# Minibinder mutations against a tick peptidase M13 domain

The target is the peptidase M13 C-terminal domain-containing protein of Rhipicephalus sanguineus.

Target sequence: MSAVTGLGSLFDVQSGAVHEWWGPDTRDAYANFSICLAQQYNASLSGLFVSSQYGTLTAESNVRDNAAVAFLSNMYTRHLKERGIKGNFVLANLPNVTAQQLFYTSYAMGFCENSNEGYAQRHVRTSTVALTHHRVNIPLANSDGFGDAFRCLRGTPMNPNVKCKFWRFQ

Starting binder sequence: DDDDDDFLGFLFKLDDDDDPLDIIIRLMQLLIQFLMEADDDDDDEEWEKIAEKLIEKVLDILDQYVQ

Predicted complex (target, then binder):
């Protein structure tokens, strides 16, 4: 499946129209989001890993990850709110984790894979999927909900002042 | 009745025998990862309905483990 088709599915959630994915406003929003992310992913590289092509090679995956986190976190938060007091739950076995923190923690834990620097260098130059820690940290840093849930000070690495926002949740 | 898809059936198999904390974390991980990967489907209305159903189901299961 192409990145455009997959993102069109996410993009059409409220509109329900496939050809709306093809309109000039939608295409511009996708391009702007993709460019913003490419710059973020490139800027997250340092030292021996620097590559101006990294964020472009991974652009489809970057957009999908960031859009999915934005959409799913919004949907999850809406369901918590609909539950009223029960939406502010604390699990008996996780007394220090709020319901909203649980979403982001679970997202991060889905990516618990170790890698070495040799693999990381080859990965950055050849793969269409970003490094694992970028796939976790960048979508979370772009989420205002993450910064709020973990009480990150604005301007810090995980709650930056400049965020790439999925255009449906600005 | 709408039967659960393979993902929901997989989640139910995990509930019976495991430590409640592991089940909870595993459910949230699978929900998020499955939904991110299920974005490959061509039917966006179906994807959204599945996501809504899965989130509500996971929250219902988590209710059993609330303090």
């Amino acid at each position: 499946m192409s990145a455009v088709t997959g993102l069109g599915s996410l993009f059409d959630v409220q509109s329900g129209a496939v050809h709306e994915w093809w309109g000039p406003d939608t295409r511009d929003a996708y391009a702007n989001f993709s460019i913003c992310l490419a710059q973020q992913y490139n800027a997250s590289l340092s030292g021996l890993f620097v590559s101006s092509q990294y964020g472009t090679l991974t652009a489809e995956s970057n957009v999908r990850d960031n859009a999915a986190v934005a959409f799913l976190s919004n949907m999850y938060t809406r369901h918590l709110k609909e539950r009223g007091i029960k939406g502010n739950f604390v699990l008996a076995n996780l007394p220090n984790v709020t319901a909203q923190q649980l979403f982001y923690t679970s997202y991060a834990m889905g990516f618990c894979e170790n890698s070495n620097e040799g693999y990381a260098q080859r990965h950055v130059r050849t793969s269409t999927v970003a490094l694992t820690h970028h796939r976790v940290n960048i979508p979370l840093a772009n989420s205002d909900g993450f910064g709020d849930a973990f009480r990150c000070l604005r301007g810090t690495p995980m709650n930056p002042n400049v965020k790439c926002k999925f255009w449906r949740f600005q | 009745d709408d039967d659960d898809d393979d993902f929901l059936g997989f989640l139910f198999k995990l509930d019976d025998d495991d430590d409640p904390l592991d089940i909870i974390i595993r459910l949230m991980q699978l929900l998020i990862q499955f939904l991110m990967e299920a974005d490959d489907d061509d039917d966006d209305e179906e994807w959204e309905k599945i996501a809504e159903k899965l989130i509500e189901k996971v929250l219902d299961i988590l209710d059993q483990y609330v303090q």

All structures and binding effects described here are computed, and none is measured.

## L59E

The first parent, meaning the best design so far, is the starting binder. Its L59, in helix 3, lies against target Y76, H79, L80, R83 and F89. Note: L59E is expected to weaken the complex with the target. The mutant has no reliable bound model, and the parent stays. Although R83 could pair with a glutamate, much of this patch is nonpolar, so burying a charge here probably costs more than it returns.

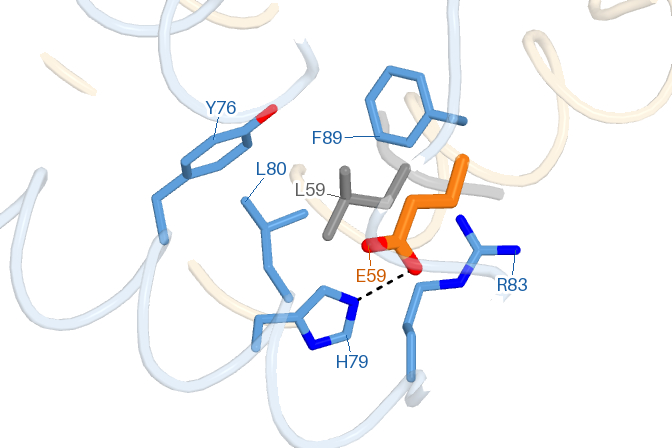
L59E beside target Y76, H79, L80, R83 and F89, with the old side chain gray, the new one orange and target residues blue. Dashes in these pictures mark polar contacts in a single prediction; the text counts only contacts that most of the models share.

## E37D + E56L + L62M + Q67E

Binder E37 has no lasting contact, E56 touches target H79 and forms a salt bridge with R83, and L62 meets target F89 and L91. Binder Q67 touches target A92 and shares a backbone hydrogen bond with V90. The predicted binding call for this mutant is no real change, so the parent is kept.

The binder shifts, with M62 reaching target F89, A99 and L102. L56 keeps target H79 and trades the salt bridge for a backbone hydrogen bond to R83, while D37 and E67 only graze the target. Gains and losses may cancel.

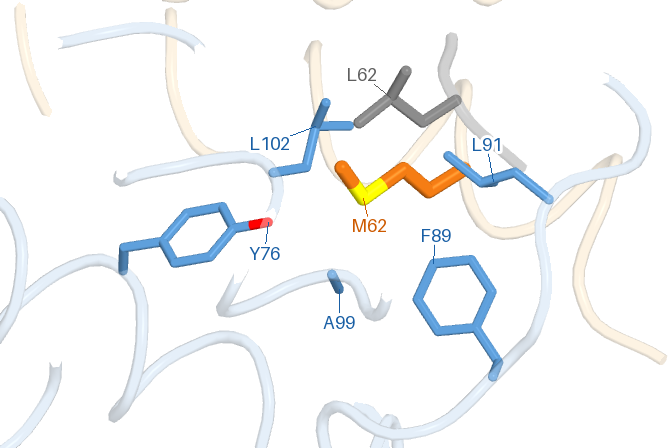
L62M with target Y76, F89, L91, A99 and L102.

## I25T + E48K + E52M

Binder I25, in helix 2, rests on target M109. In helix 3, E48 brushes target F71 and M75, while E52 contacts M75 and pairs with R78. With these mutations, predicted binding goes down, and none is kept.

The model finds no dependable placement for the binder. Threonine offers less nonpolar surface, methionine cannot form the salt bridge, and lysine reverses a charge, but their effects cannot be separated.

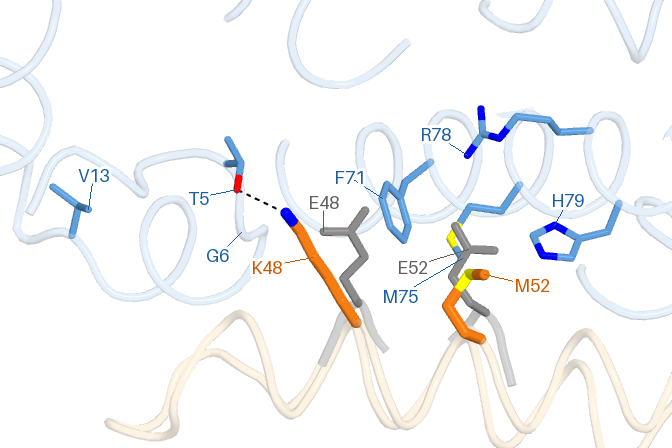
E52M and E48K near target F71, M75, R78 and H79.

## A51K

Binder A51 is a small helix 3 residue facing target M75. The modelled grip of the A51K mutant loosens, and the parent stands. Its bound position is uncertain. A long, charged side chain is probably hard to accommodate where the helix runs close to a nonpolar surface.

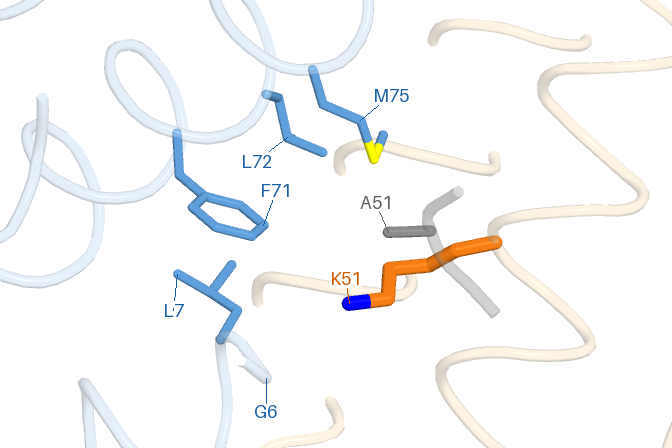
A51K near target L7, F71, L72 and M75.

## I32F

Binder I32, in helix 2, contacts target Y107. The interaction made by the I32F mutant is predicted to gain strength over the parent, and it becomes the new parent.

The ring keeps target Y107 and also reaches V69, L72 and F103. It appears to fill a hydrophobic hollow that isoleucine leaves partly empty. Farther away, binder Y65 picks up target L91.

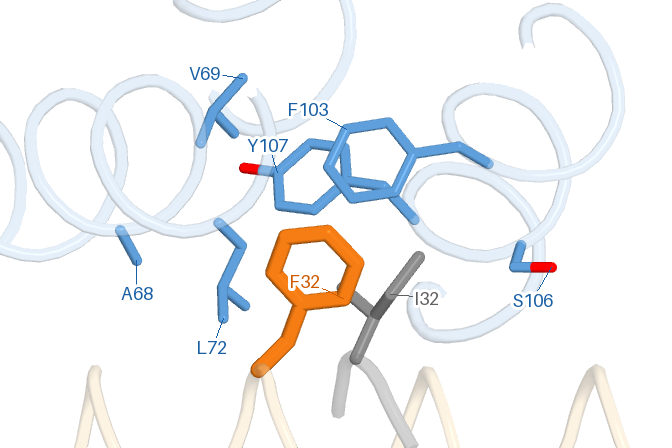
I32F among target V69, L72, F103 and Y107.

## L35F

One helical turn along, binder L35 touches target L10, A68, F71 and L72. Note: L35F is expected to strengthen the complex, and it is carried forward.

F35 gives up target L10, retains A68, F71 and L72, and adds L7, F11 and A67. Binder L21 and M36 also gain contacts, with target L102 and A68 respectively. Broader coverage of this nonpolar patch is a plausible reason for the gain.

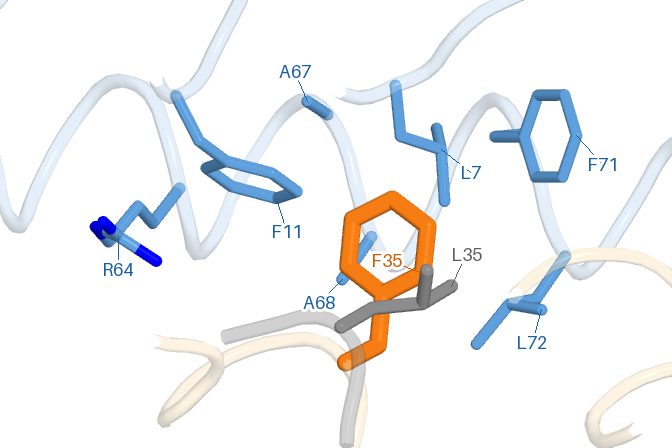
L35F among target L7, F11, A67, A68, F71 and L72.

## M28N + Q29M + L59E + D60I

In helix 2, binder M28 sits against target Y76, F103 and S106, and Q29 touches G110. In helix 3, L59 meets target H79, L80 and R83, and D60 forms a salt bridge with R83. The computed binding call for this mutant is a large loss, and it is discarded.

No trustworthy complex emerges. L59E is already unfavorable alone in the starting design. Placing asparagine against aromatic rings and removing the D60 charge pair may add to the damage.

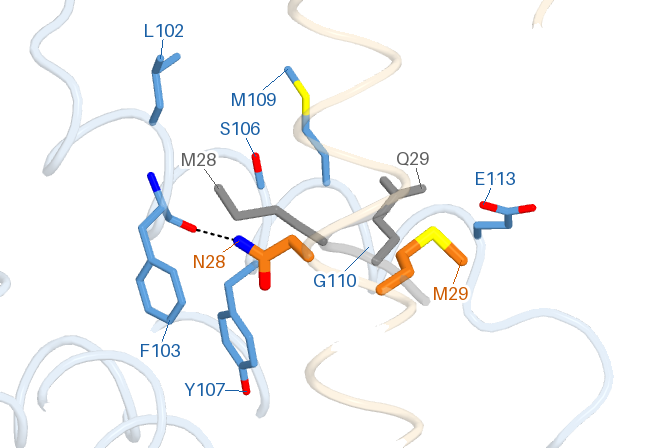
M28N and Q29M near target F103, S106, M109 and G110.

## R26Q + F32T + D44P + E52D

Binder R26 makes no persistent contact, while F32 nestles among target A68, V69, L72, F103 and Y107. Binder D44 touches target G6 and hydrogen-bonds to the L7 backbone, and E52 lies along target M75 and H79. Binding is predicted to fall sharply with these mutations, so the parent stays.

T32 retains only target L72 and Y107. P44 skims target G6, D52 hydrogen-bonds to H79, and Q26 stays clear. Given the benefit of I32F alone, emptying that hollow is the leading suspect, although this mutant does not isolate it.

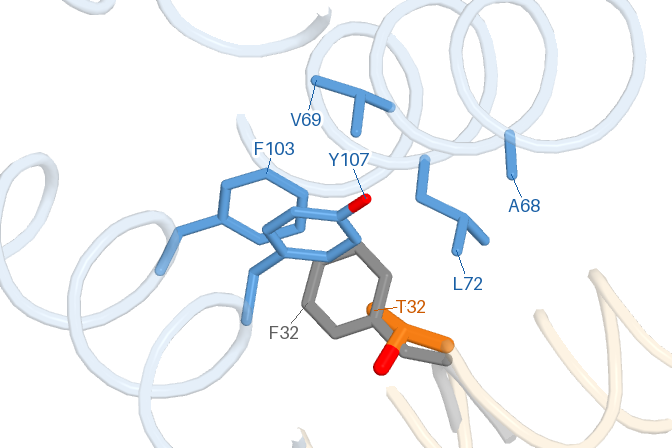
F32T with target A68, V69, L72, F103 and Y107.

## F35N + D40R + W47I + A51M

Binder F35 covers the target patch around L7, F11, F71 and L72, and loop residue D40 sits near the like-charged target D12. Binder W47 touches target L7, and A51 grazes M75. This mutant's grip on the target is expected to loosen, and it is not kept.

The binder moves. N35 holds only target A68 and L72, I47 loses contact, R40 brushes target W21, and M51 reaches F71 and L72. A polar amide probably suits the patch at position 35 poorly, and the added bulk at 51 may help displace the binder.

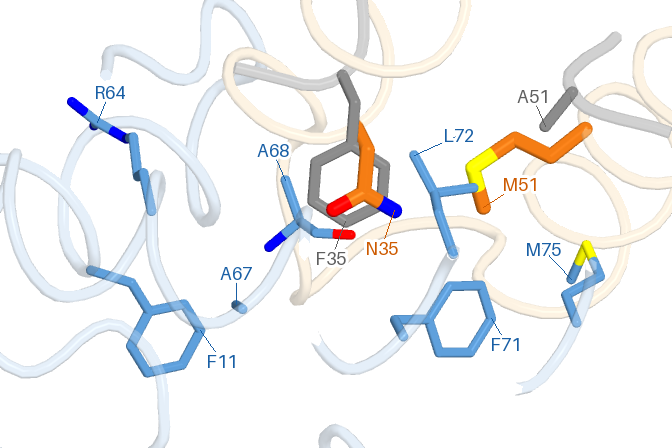
F35N and A51M near target F11, A68, F71, L72 and M75.

## Q67N

Binder Q67, the last residue, has no stable contact in this parent. The interaction made by the Q67N mutant is predicted to keep about the same strength, and the parent is unchanged. N67 also stays off the target, consistent with a conservative swap at a free chain end.

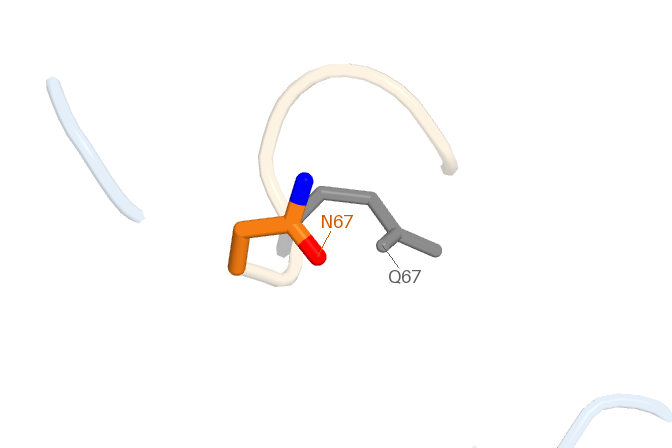
Q67N, with no target residue close enough to be drawn.

## D39L + E52D + E56S

Binder D39, in the loop between helices 2 and 3, makes no regular contact. E52 touches target M75 and H79, while E56 hydrogen-bonds to target H79 and pairs with R83. Note: these mutations together are expected to weaken the complex, so they are dropped.

L39 reaches target L7 and R64, and D52 bonds with R78 and H79. S56 hydrogen-bonds to target R83 but loses H79 and the salt bridge. The earlier mutant containing E56L loses that bridge without a predicted penalty, so the contacts give no clear explanation.

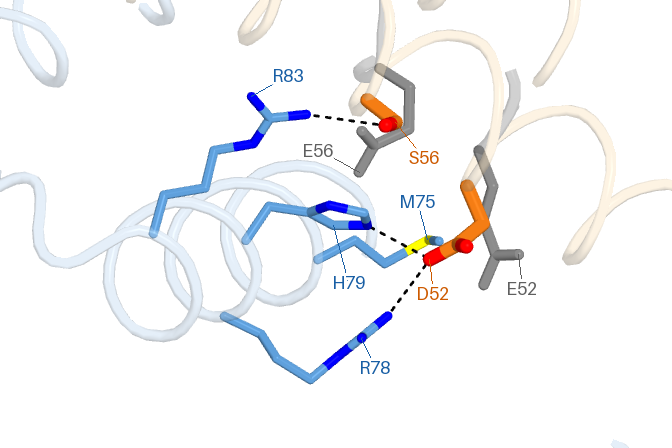
E52D and E56S with target M75, R78, H79 and R83.

## I24Q

Binder I24, in helix 2, leans on target L102. The predicted binding call for I24Q is a large loss, and the parent is retained.

Q24 still touches target L102 and adds S106, but the binder shifts. Binder L21 loses target L102, M28 loses Y76, and F32 loses F103, despite some new contacts elsewhere. A polar side chain here seems to unsettle hydrophobic packing along the helix.

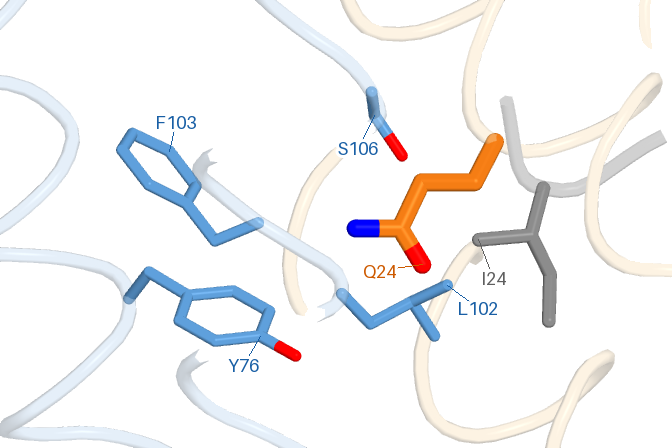
I24Q near target Y76, L102, F103 and S106.

## M28L + D44P + L59V + Q67N

Binder M28 contacts target Y76, F103 and S106, and D44 meets target G6 and the L7 backbone. Binder L59 touches target H79, L80 and R83, while Q67 is free. With these mutations, predicted binding goes up, and all four enter the new parent.

L28 keeps target F103 and S106, V59 keeps H79 and R83, P44 rests on G6, and N67 grazes A92. Binder L62 gains target Y76, and Q29 and E52 gain hydrogen bonds to the target's M109 backbone and H79, while E56 loses its polar links. Compact nonpolar side chains may let the helices settle better, and proline may suit the start of helix 3, but no single mutation can be credited.

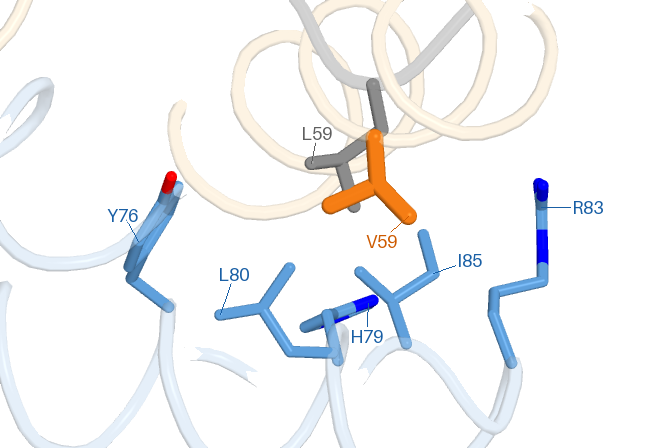
L59V near target Y76, H79, L80, R83 and I85.

## E52D

Binder E52 now touches target M75, pairs with R78 and hydrogen-bonds to H79. The modelled grip of the E52D mutant neither tightens nor loosens appreciably, so the parent stays.

The shorter D52 keeps only the hydrogen bond to target H79. Binder D40 gains target S2 and T5, while Q29, F35 and P44 lose contacts. The R78 salt bridge seems dispensable here. The result also fits F32T being the main problem in the earlier mutant containing both.

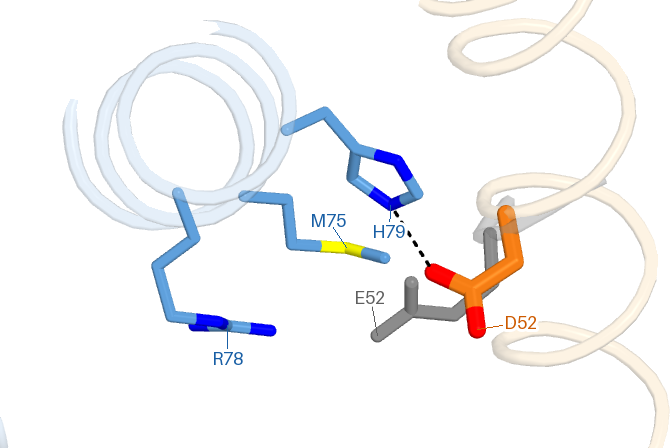
E52D with target M75, R78 and H79.

## F35W + D42S + E56L + N67M

Binder F35 touches target L7, A67, A68, F71 and L72, and E56 touches H79. Binder D42 and N67 only skim target G6 and A92, respectively. The interaction made by this mutant is expected to roughly match the parent's strength, and it is not adopted.

W35 covers the same patch except target A67, while neighboring binder F32 trades target V69 for S106. L56 and M67 keep their predecessors' contacts, and S42 has none. A larger ring at 35 apparently finds nothing more to cover.

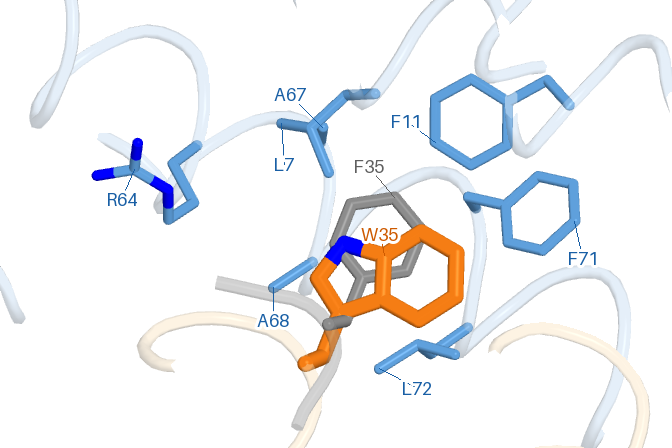
F35W among target L7, A67, A68, F71 and L72.

## Q33F + D41E + D60K + Y65F

Binder Q33 grazes target G110, D41 is free, and D60 pairs with target R83. Binder Y65 lies along target A92, N93 and L94, with a backbone hydrogen bond to A92. Note: this combination is expected to leave the complex about as strong as before, and the parent remains.

F33 and E41 have no lasting contacts, and K60 touches target R83 without a salt bridge. F65 meets target L91 and L94 and preserves the backbone bond, which needs no tyrosine hydroxyl. Neither that hydroxyl nor the charge pair at 60 looks essential.

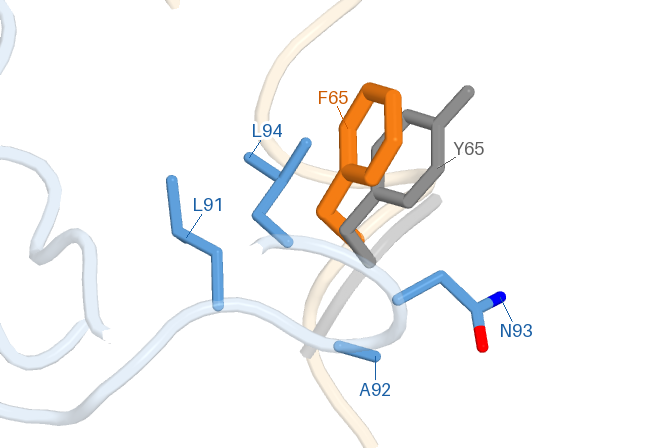
Y65F beside target L91, A92, N93 and L94.

## F35V + W47V + E52D

Binder F35 spans target L7, A67, A68, F71 and L72, and W47 also touches L7 and F71. Binder E52 engages target M75, R78 and H79. The computed binding call for this mutant is a gain, and it becomes the parent.

V35 touches target L7 and L72, V47 touches L7, and D52 keeps the glutamate's partners. Binder E48 gains target F71. The contacts alone do not explain the gain. E52D is neutral by itself, so one possibility is that shrinking both aromatics relieves crowding around target L7 and F71. Phenylalanine's earlier advantage at 35 may depend on its neighbors.

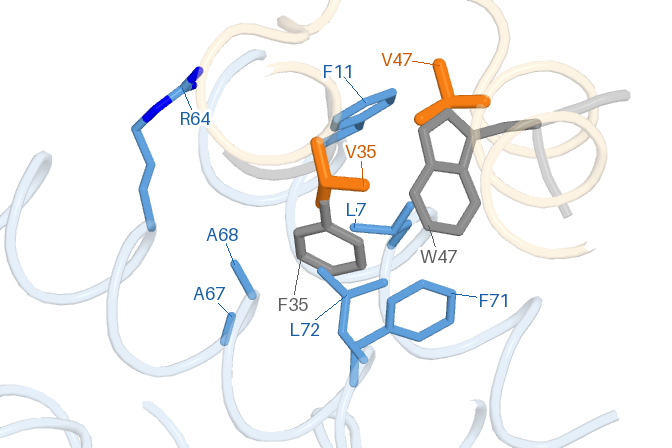
F35V and W47V near target L7, F11, F71 and L72.

## D39L

Binder D39 lightly touches target F11, Q14 and R64. With D39L, predicted binding stays about level, and the mutation is not kept.

L39 contacts target W21, R64 and A67. However, binder Q29 loses its hydrogen bond to the target M109 backbone, and D40 approaches the like-charged target E60. These changes may offset the added packing.

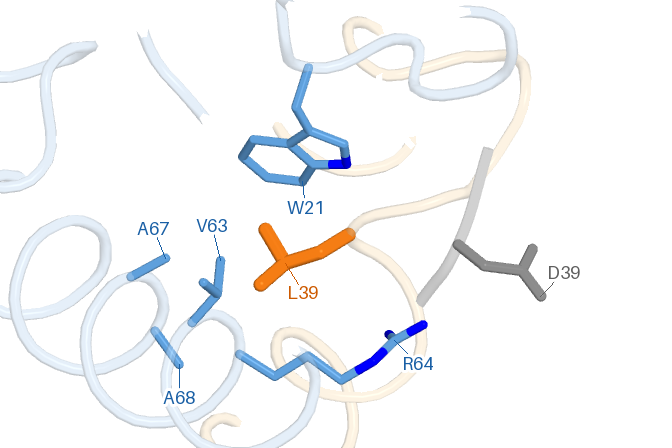
D39L near target W21, R64 and A67, with the old binder laid onto the new pose.

## The resulting design

The best design overall carries M28L + I32F + L35V + D44P + W47V + E52D + L59V + Q67N. Its predicted binding is far better than the starting binder's, and its interface is modelled with confidence.

Final binder sequence: DDDDDDFLGFLFKLDDDDDPLDIIIRLLQLLFQFVMEADDDDDPEEVEKIADKLIEKVVDILDQYVN

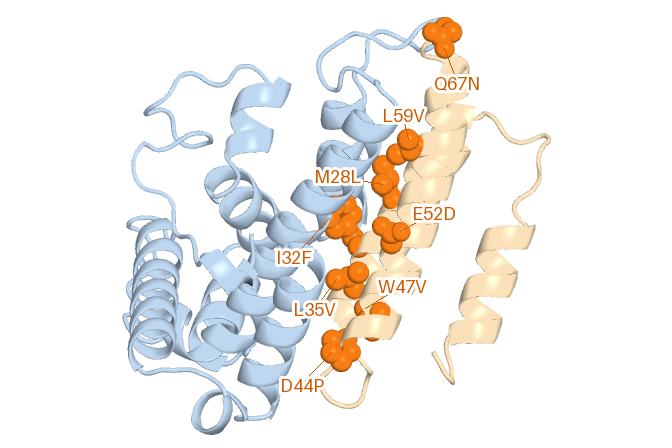
The whole final complex, with the target pale blue, the binder pale orange and side chains that differ from the start shown as orange spheres.

## What this target wants

The predictions favor a continuous hydrophobic face on binder helix 2. The clearest preference is phenylalanine at 32, among target V69, L72, F103 and Y107. Binder L21, I25 and L28 extend that face over target L102, F103 and M109. Position 24 favors isoleucine over glutamine, even without a prominent contact in the final model. Position 35, near target L7 and L72, does best with nonpolar side chains, and valine serves when paired with valine at 47.

On helix 3, the models favor alanine over lysine at 51 and aliphatic residues at 55, 59 and 62, facing target M75, Y76, H79 and L91. An aromatic at 65 covers target L94 while its backbone bonds to A92. Binder acids at 52, 60 and 63 pair with target R78 and R83, though the bridges at 52 and 60 appear individually expendable. The loop residue at 39 and the chain end tolerate the substitutions tried alone.

The predictions argue against polar or charged side chains in the hydrophobic face, most directly at 24, 51 and 59, and probably at 32. They give little reason to add bulk merely to make more contact.